# Nanobody substitutions against a bacterial cupin

Target, a bacterial cupin (possibly one domain of a larger protein): MIKRENDMVTEIRERMRGGEGQVIIKHLFKPGEFAGNARLCAHLTLGPGCSIGLHDHQHEEEIFYIIAGEGLLLERPDGPEQVLRSGDAAINQHGSSHSIRNGSDQPLELLALILLTP

Starting binder, a 122-residue nanobody (VHH): QVQLVESGGGLVQAGGSLRLSCAASGSDISLYIVGWYRQAPGKQRELVAVILPGGLTSYADSVEGRSTISSDNAKNTVYLQLSSLKPEDTAVYYCNAWVTLGRTRPGKYAYWGQGTQVTVSS

This is the structural model for those sequences.
């Protein structure tokens, strides 16, 4: 199955996971369109100053792949922010937490994939 | 390249209304994701409203129900209508336009206007 960009469903989440601003979510495929145990396969865009707040995953893991721009990843409230650039990837596994923010004046684009684990 | 000029700010009484304009030149604004940001003295710039190509909109909680972002493509202009204004809405308002790299465009940036001051008196 091929999904053309014009057929993808786009939504906007305000203050996603307690973050700042909006996250634009373009679903590449939705549940029911792929057979694997996943609940999210989407292209995310965060404008300047926008973020996904710190949250954890249970019985799932989330992969971020940075397509363009620069993201600041945080894995705990008092931890260091790590810079992710185009081509970098991060995985947050069951029982771990993360956030990502766009601290730049340029858009941040990433692929997000959430895989379900037993 | 797109150039953005904001206008429509000013001094207004609490409970009043303003329409901010973001006039674009050099490119068709309807091809861009356009955001309105605001920055109060000593505070971080925050995203207030966004409009996507095709018209989908979203708003910050602080202005939900009191604002409307819209596009007049014939005038190449994006508007932010603010109503029921509060002193907390006092800020410099900026418009910002960007494109995603994943569609068809080479490495493009957010483009910013110069800002327009909104001052809400009690």
């Amino acid at each position: 199955m091929i999904k053309r960009e014009n057929d993808m469903v786009t939504e906007i989440r305000e203050r996603m996971r307690g973050g700042e601003g909006q996250v634009i979510i373009k679903h590449l495929f939705k549940p029911g369109e792929f057979a694997g145990n996943a609940r999210l396969c989407a292209h995310l865009t965060l404008g300047p100053g926008c973020s996904i707040g710190l949250h954890d995953h249970q019985h799932e893991e989330e992969i971020f792949y940075i397509i363009a721009g620069e993201g600041l990843l945080l894995e705990r409230p008092d931890g260091p922010e790590q810079v992710l650039r185009s081509g970098d990837a991060a995985i947050n596994q069951h029982g771990s937490s993360h956030s990502i923010r766009n601290g730049s004046d340029q858009p941040l684009e990433l692929l997000a994939l959430i895989l379900l684990t037993p | 390249q797109v150039q953005l000029v904001e206008s429509g700010g000013g001094l207004v009484q609490a409970g009043g209304s303003l329409r901010l304009s973001c006039a674009a030149s050099g490119s068709d604004i309807s091809l861009y994701i356009v955001g309105w940001y605001r920055q109060a003295p000593g505070k971080q710039r925050e995203l207030v409203a966004v409009i996507l190509p095709g018209g989908l909109t979203s708003y910050a909680d602080s202005v939900e129900g009191r604002s409307t972002i819209s596009s007049d493509n014939a005038k190449n202009t994006v508007y932010l209508q603010l109503s029921s204004l509060k002193p907390e809405d006092t800020a410099v308002y900026y418009c910002n336009a960007w494109v995603t790299l994943g569609r068809t465009r080479p490495g493009k940036y957010a483009y910013w206007g110069q800002g327009t001051q909104v001052t809400v008196s009690s």

The site combines target strands, including T10, I12, E14, Q22, I24 and E109, with loops carrying G47, P48, Q106 and P107. The binder's CDR1 and CDR2 lie against the strands, its framework touches Q22 and P48, and CDR3 runs along Q106, P107 and E109. Numbering is sequential along each chain and follows no antibody scheme.

All structures and binding outcomes here are predictions, with no experiment behind them. Each candidate is made from, and compared with, the best design so far, called the incumbent.

## 1. L52Y and Y59E

Both substitutions are in CDR2, where L52 packs against target I12 and I24, and Y59 grazes target E14 and Q22. The pair is predicted to weaken the interaction. The variant has no reliable pose, and either change could be responsible.

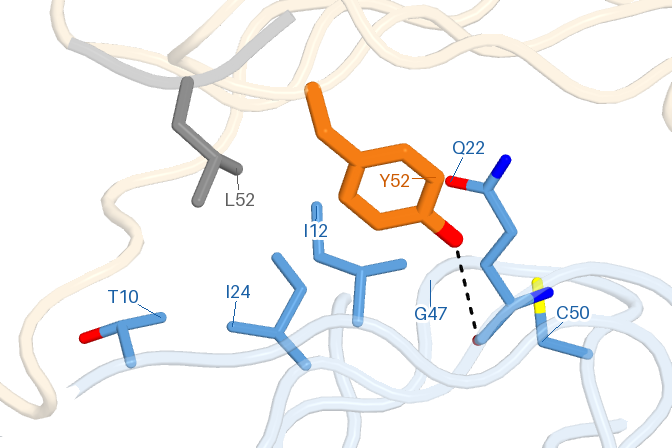
L52Y near target I12 and I24, with the old side chain gray, the new one orange and target residues blue. Each close-up shows one of several predicted models, with close polar atoms joined by dashes; the text follows the consensus of the predictions, so the two can differ.

## 2. Y59K

Lysine replaces the tyrosine that skims target E14 and Q22. This variant is a weaker predicted binder than the incumbent. It cannot be placed with confidence, so contacts offer no explanation.

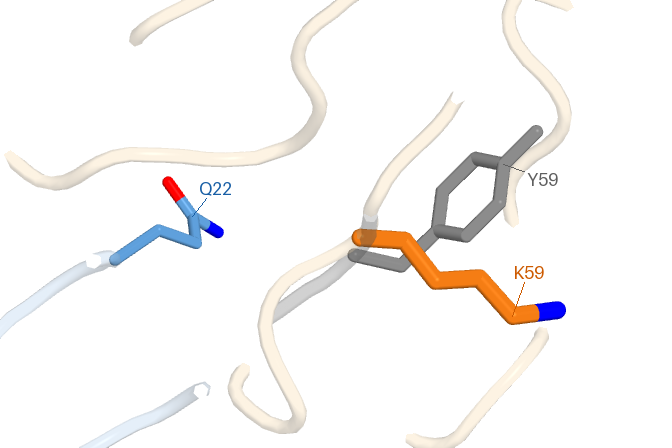
Y59K laid onto the earlier design's pose, beside target Q22.

## 3. R103T

R103, in CDR3, has no lasting contact with the target. With threonine here, the modelled hold is neither tighter nor looser, and the incumbent stays. T103 only brushes target E5, suggesting that this position contributes little.

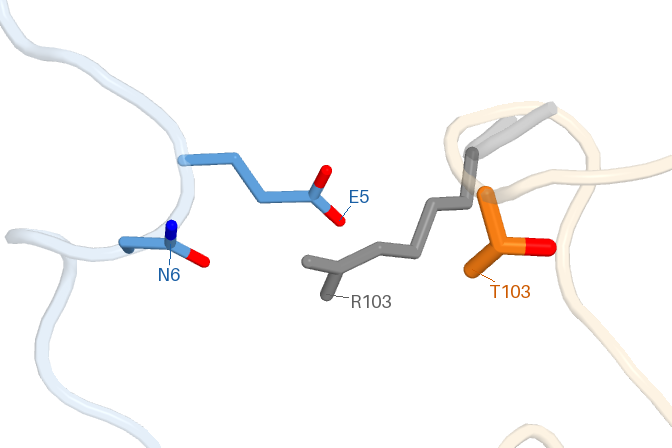
R103T with target E5 and N6.

## 4. L52Y

This time the leucine against target I12 and I24 becomes tyrosine on its own. Predicted binding suffers, again without a dependable pose. A larger ring with a polar tip may fit poorly against these isoleucines, which could also account for candidate 1.

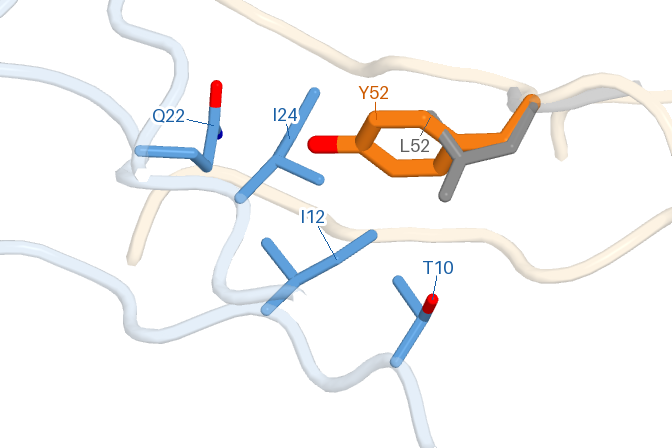
L52Y laid onto the earlier design's pose, near target T10, I12, Q22 and I24.

## 5. K108T

K108, in CDR3, makes only glancing contact with target Q106. Threonine is predicted to weaken the interaction. No trustworthy pose emerges, and so light an original contact does not explain the loss.

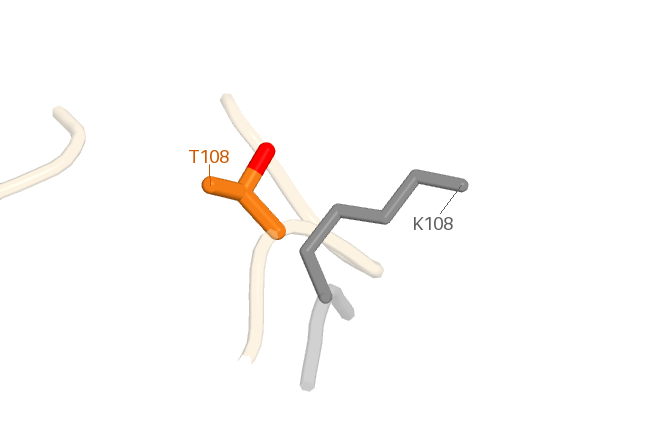
K108T, with no target residue close enough to draw.

## 6. S58G

S58, in CDR2, packs against target I12. The glycine variant is a stronger predicted binder and becomes the incumbent. G58 only grazes target I12 and Q22. Removing the side chain may let the binder's backbone settle closer to the target strands.

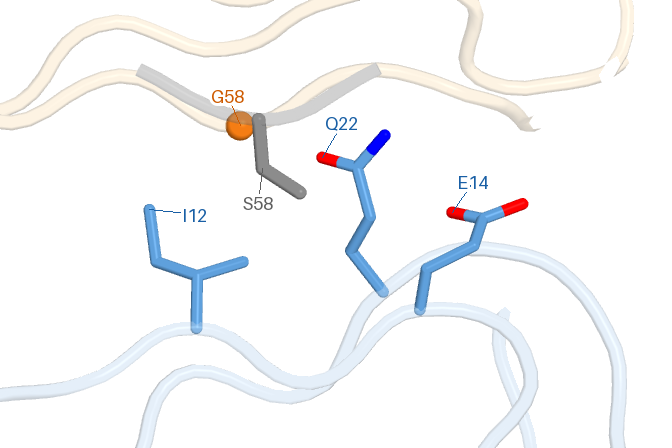
S58G with target I12, E14 and Q22.

## 7. Y59F

This substitution removes the hydroxyl from the ring that skims target E14 and Q22. The computed hold is about the same, so Y59 stays. Phenylalanine makes the same faint contacts, and the hydroxyl appears dispensable.

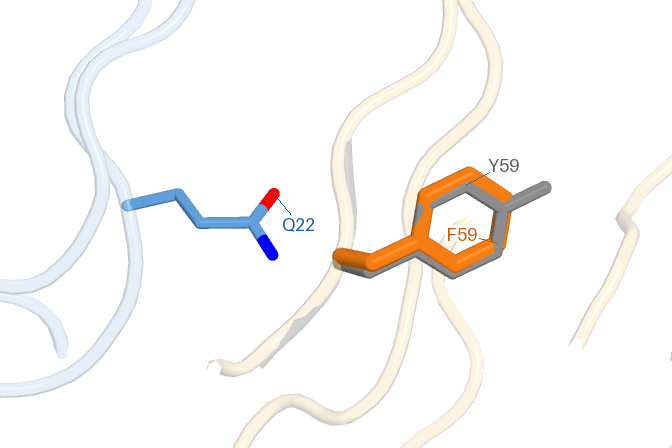
Y59F beside target Q22.

## 8. Y109R

Binder Y109, in CDR3, packs against target P107. With arginine, predicted binding improves, and the substitution is carried forward.

R109 packs against target A68 and P107, hydrogen bonds through its backbone to Q106, bonds to the backbone of P107, and forms a salt bridge with target E109. Arginine probably suits this spot because its long stem can pack while its charged tip reaches polar partners.

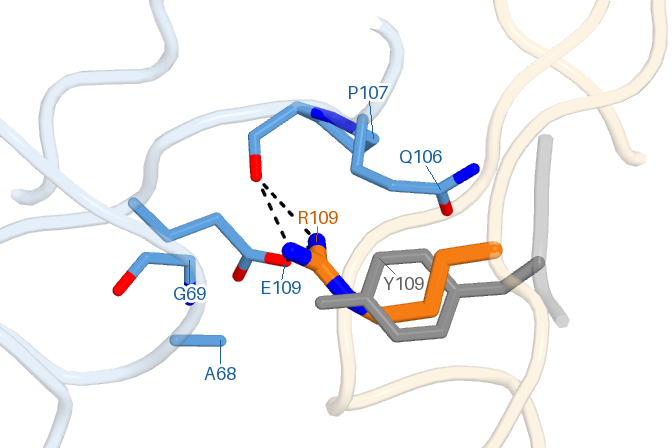
Y109R with target A68, Q106, P107 and E109.

## 9. R109I

Isoleucine replaces the arginine that engages target A68, Q106, P107 and E109. It greatly weakens the modelled interaction. I109 keeps the backbone bond to Q106 and the packing on P107, but loses the A68 contact, the bond to P107 and the salt bridge. Hydrophobic packing alone seems a poor substitute for arginine's reach and charge.

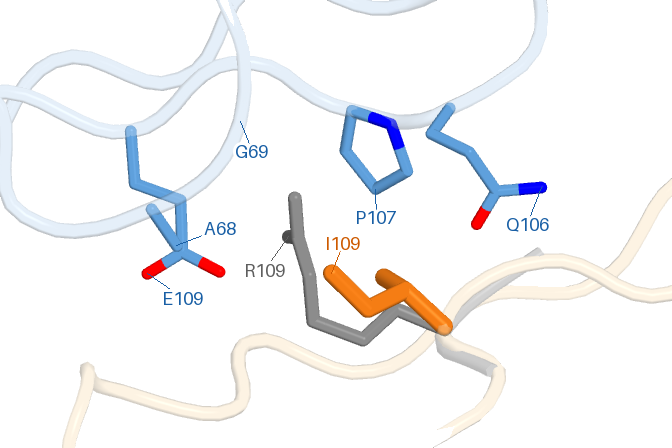
R109I with target A68, Q106, P107 and E109.

## 10. I33L and Y59L

I33, in CDR1, packs against target I24, while Y59 lightly touches target E14 and Q22. The double variant is a weaker predicted binder than the incumbent. Both leucines keep their predecessors' partners, so the contacts reveal neither the cause nor which substitution matters.

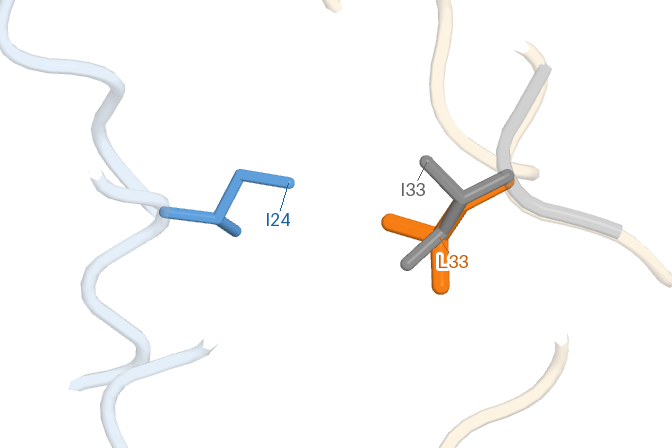
I33L against target I24.

## 11. V50T and L101V

V50, in CDR2, just reaches target I12 and Q22. L101, in CDR3, packs against target I67 and makes a backbone hydrogen bond to target E109. Together the substitutions tighten the predicted hold, and both join the incumbent.

T50 hydrogen bonds to target Q22, as does the backbone of G58. V101 keeps its backbone bond and now packs against target A68 and E109. A hydroxyl suits the glutamine's amide, and the shorter valine may seat CDR3 better, but the gain cannot be assigned to either alone.

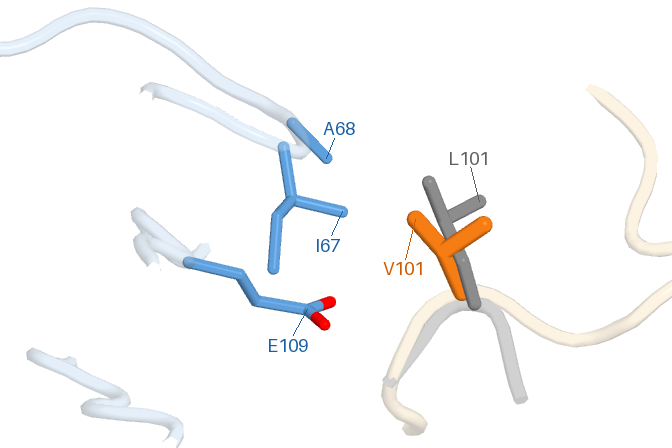
L101V with target I67, A68 and E109.

## 12. W98L

W98, in CDR3, packs against target G47 and P107. With leucine, predicted binding improves greatly, giving a new incumbent.

L98 lies against target P48 and P107. Elsewhere, binder D61 gains a backbone hydrogen bond to target E14, and binder R109 packs against target A68. Leucine probably fits the two prolines better than the bulky indole does, letting the wider interface settle.

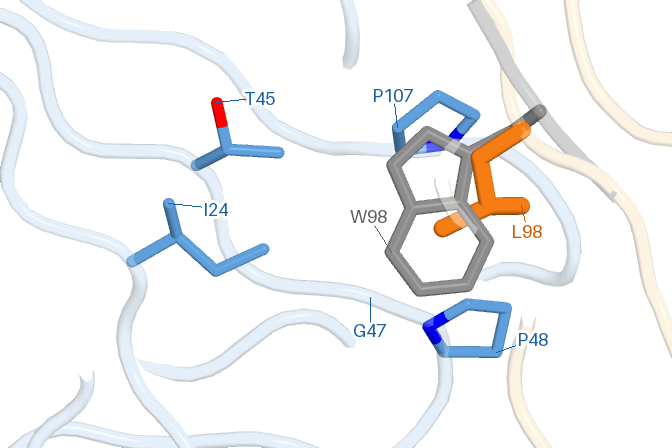
W98L with target G47, P48 and P107.

## 13. Y59F

Y59 still skims target E14 and Q22, and phenylalanine is tried on the current incumbent. It leaves the predicted interaction essentially alone and is not kept. The faint contacts persist, again suggesting that the hydroxyl does little.

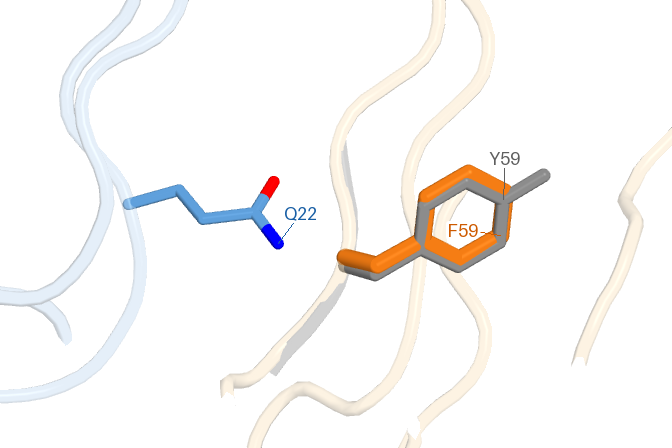
Y59F next to target Q22.

## 14. G58Y and Y59F

G58 hydrogen bonds through its backbone to target Q22, and Y59 brushes target E14 and Q22. This variant is a much weaker predicted binder than the incumbent.

Y58 packs against target I12, E14 and Q22, but the backbone bond disappears. F59 keeps its light contacts. Binder L56 loses target E11, while V101 gains packing on target E109. Since Y59F alone is neutral, G58Y is the likely cause, its ring perhaps propping CDR2 away from the strands.

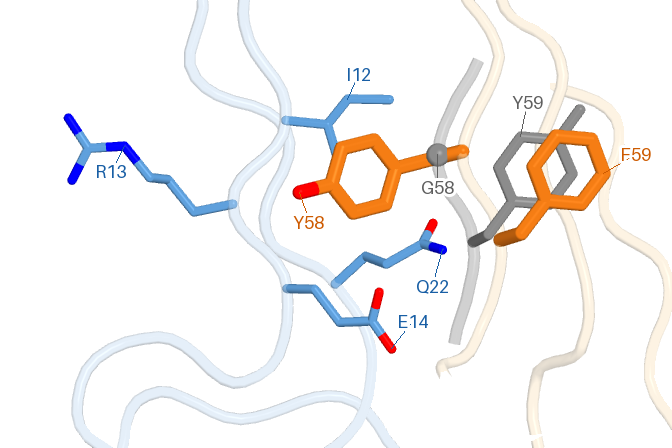
G58Y and Y59F with target I12, R13, E14 and Q22.

## 15. L52W

Tryptophan replaces the leucine resting on target I12 and I24. The modelled hold becomes far looser. W52 packs against target T10 and I24, and binder D61 moves away from target E14, losing its backbone bond along with a like-charge contact. As with tyrosine, a large ring seems too bulky here and may shift the binder.

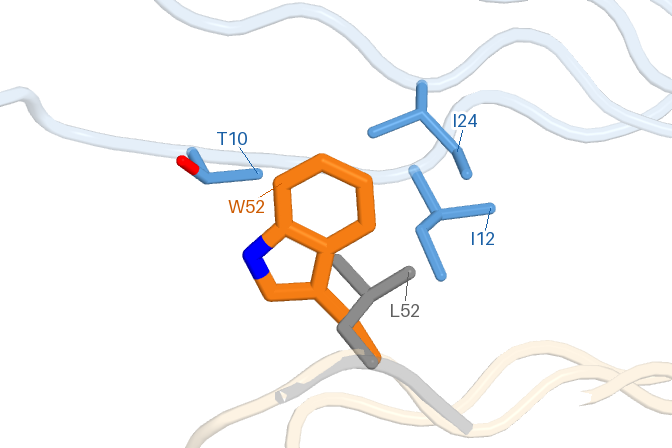
L52W with target T10, I12 and I24.

## 16. N96I and R109F

In CDR3, N96 grazes target P48, while R109 engages target A68, Q106, P107 and E109. With both replaced, predicted binding suffers.

I96 packs against P48. F109 keeps the backbone bond to Q106 and the packing on P107, but loses arginine's other contacts. Binder V101 gains packing on target E109, and R103 forms a salt bridge with target E5, yet these do not compensate. Losing arginine is a plausible cause given candidate 9, though N96I is never tested alone.

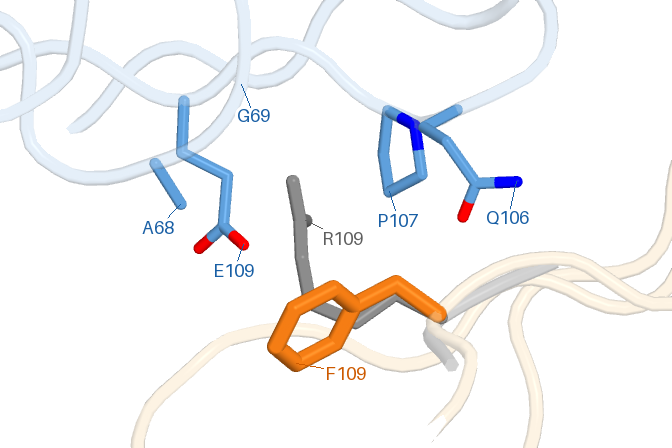
R109F with target A68, Q106, P107 and E109.

## 17. I33L

The CDR1 isoleucine against target I24 now changes by itself. Leucine is predicted to weaken the interaction, which could also account for candidate 10. L33 still packs against I24, so the contacts leave the loss unexplained, though isoleucine's branching may fit better.

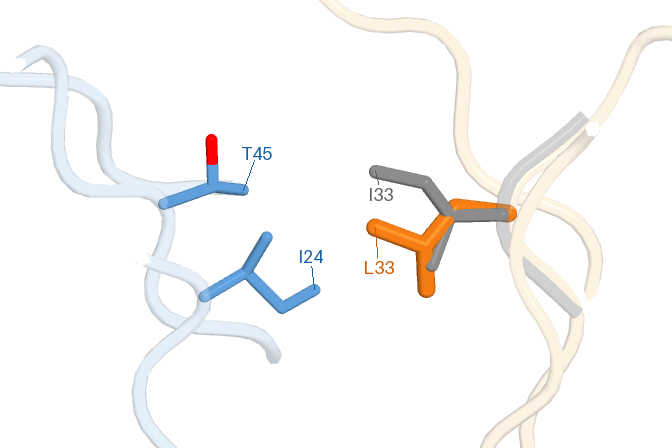
I33L with target I24 and T45.

## 18. L52I

The leucine against target I12 and I24 is exchanged for its isomer. This variant is about equal to the incumbent in predicted binding, so L52 stays. I52 packs against target T10 and I24, and binder R109 loses its contact with target A68. Tryptophan touches the same two residues, which suggests that size matters more here than the exact partners.

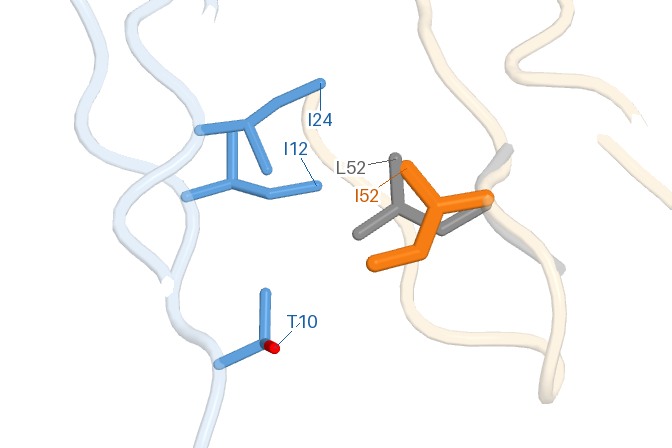
L52I with target T10, I12 and I24.

## The best design and what the target wants

The best design is candidate 12, carrying V50T, S58G, W98L, L101V and Y109R. It has a confidently modelled interface and is predicted to bind far better than the starting nanobody.

Final sequence: QVQLVESGGGLVQAGGSLRLSCAASGSDISLYIVGWYRQAPGKQRELVATILPGGLTGYADSVEGRSTISSDNAKNTVYLQLSSLKPEDTAVYYCNALVTVGRTRPGKRAYWGQGTQVTVSS

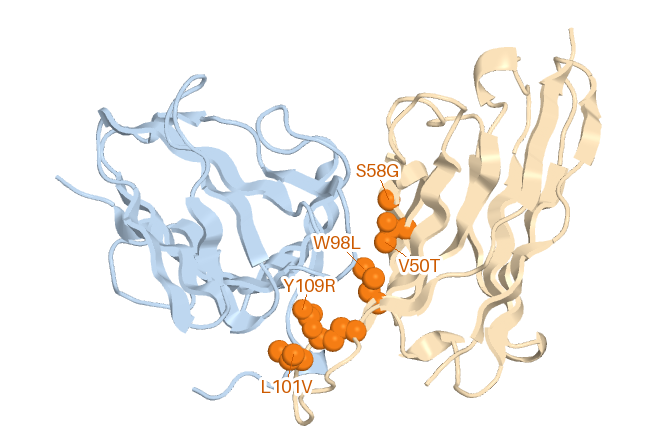
The final complex, with the target pale blue, the binder pale orange and side chains that differ from the start as orange spheres.

Along the target strands, the predictions favor compact side chains: isoleucine at binder position 33 against I24, leucine or isoleucine at 52, and glycine at 58, whose backbone bonds to Q22. Position 59 accepts tyrosine or phenylalanine. T50, bonding to target Q22, and V101, against target A68 and E109, are supported only as a pair.

In CDR3, the predictions favor leucine at 98 against target P48 and P107, and arginine at 109 to pack and pair with target E109. Untested residues complete the modelled interface, notably binder Y37 and W112 on target P48, L56 on T10 to I12, A110 on Q106, and R45 in a salt bridge with D105.

The predictions argue against large rings at binder positions 52, 58 and 98, hydrophobic replacements for R109, and the substitutions I33L, Y59K and K108T. Overall, they favor a close fit and well-placed polar partners over added bulk.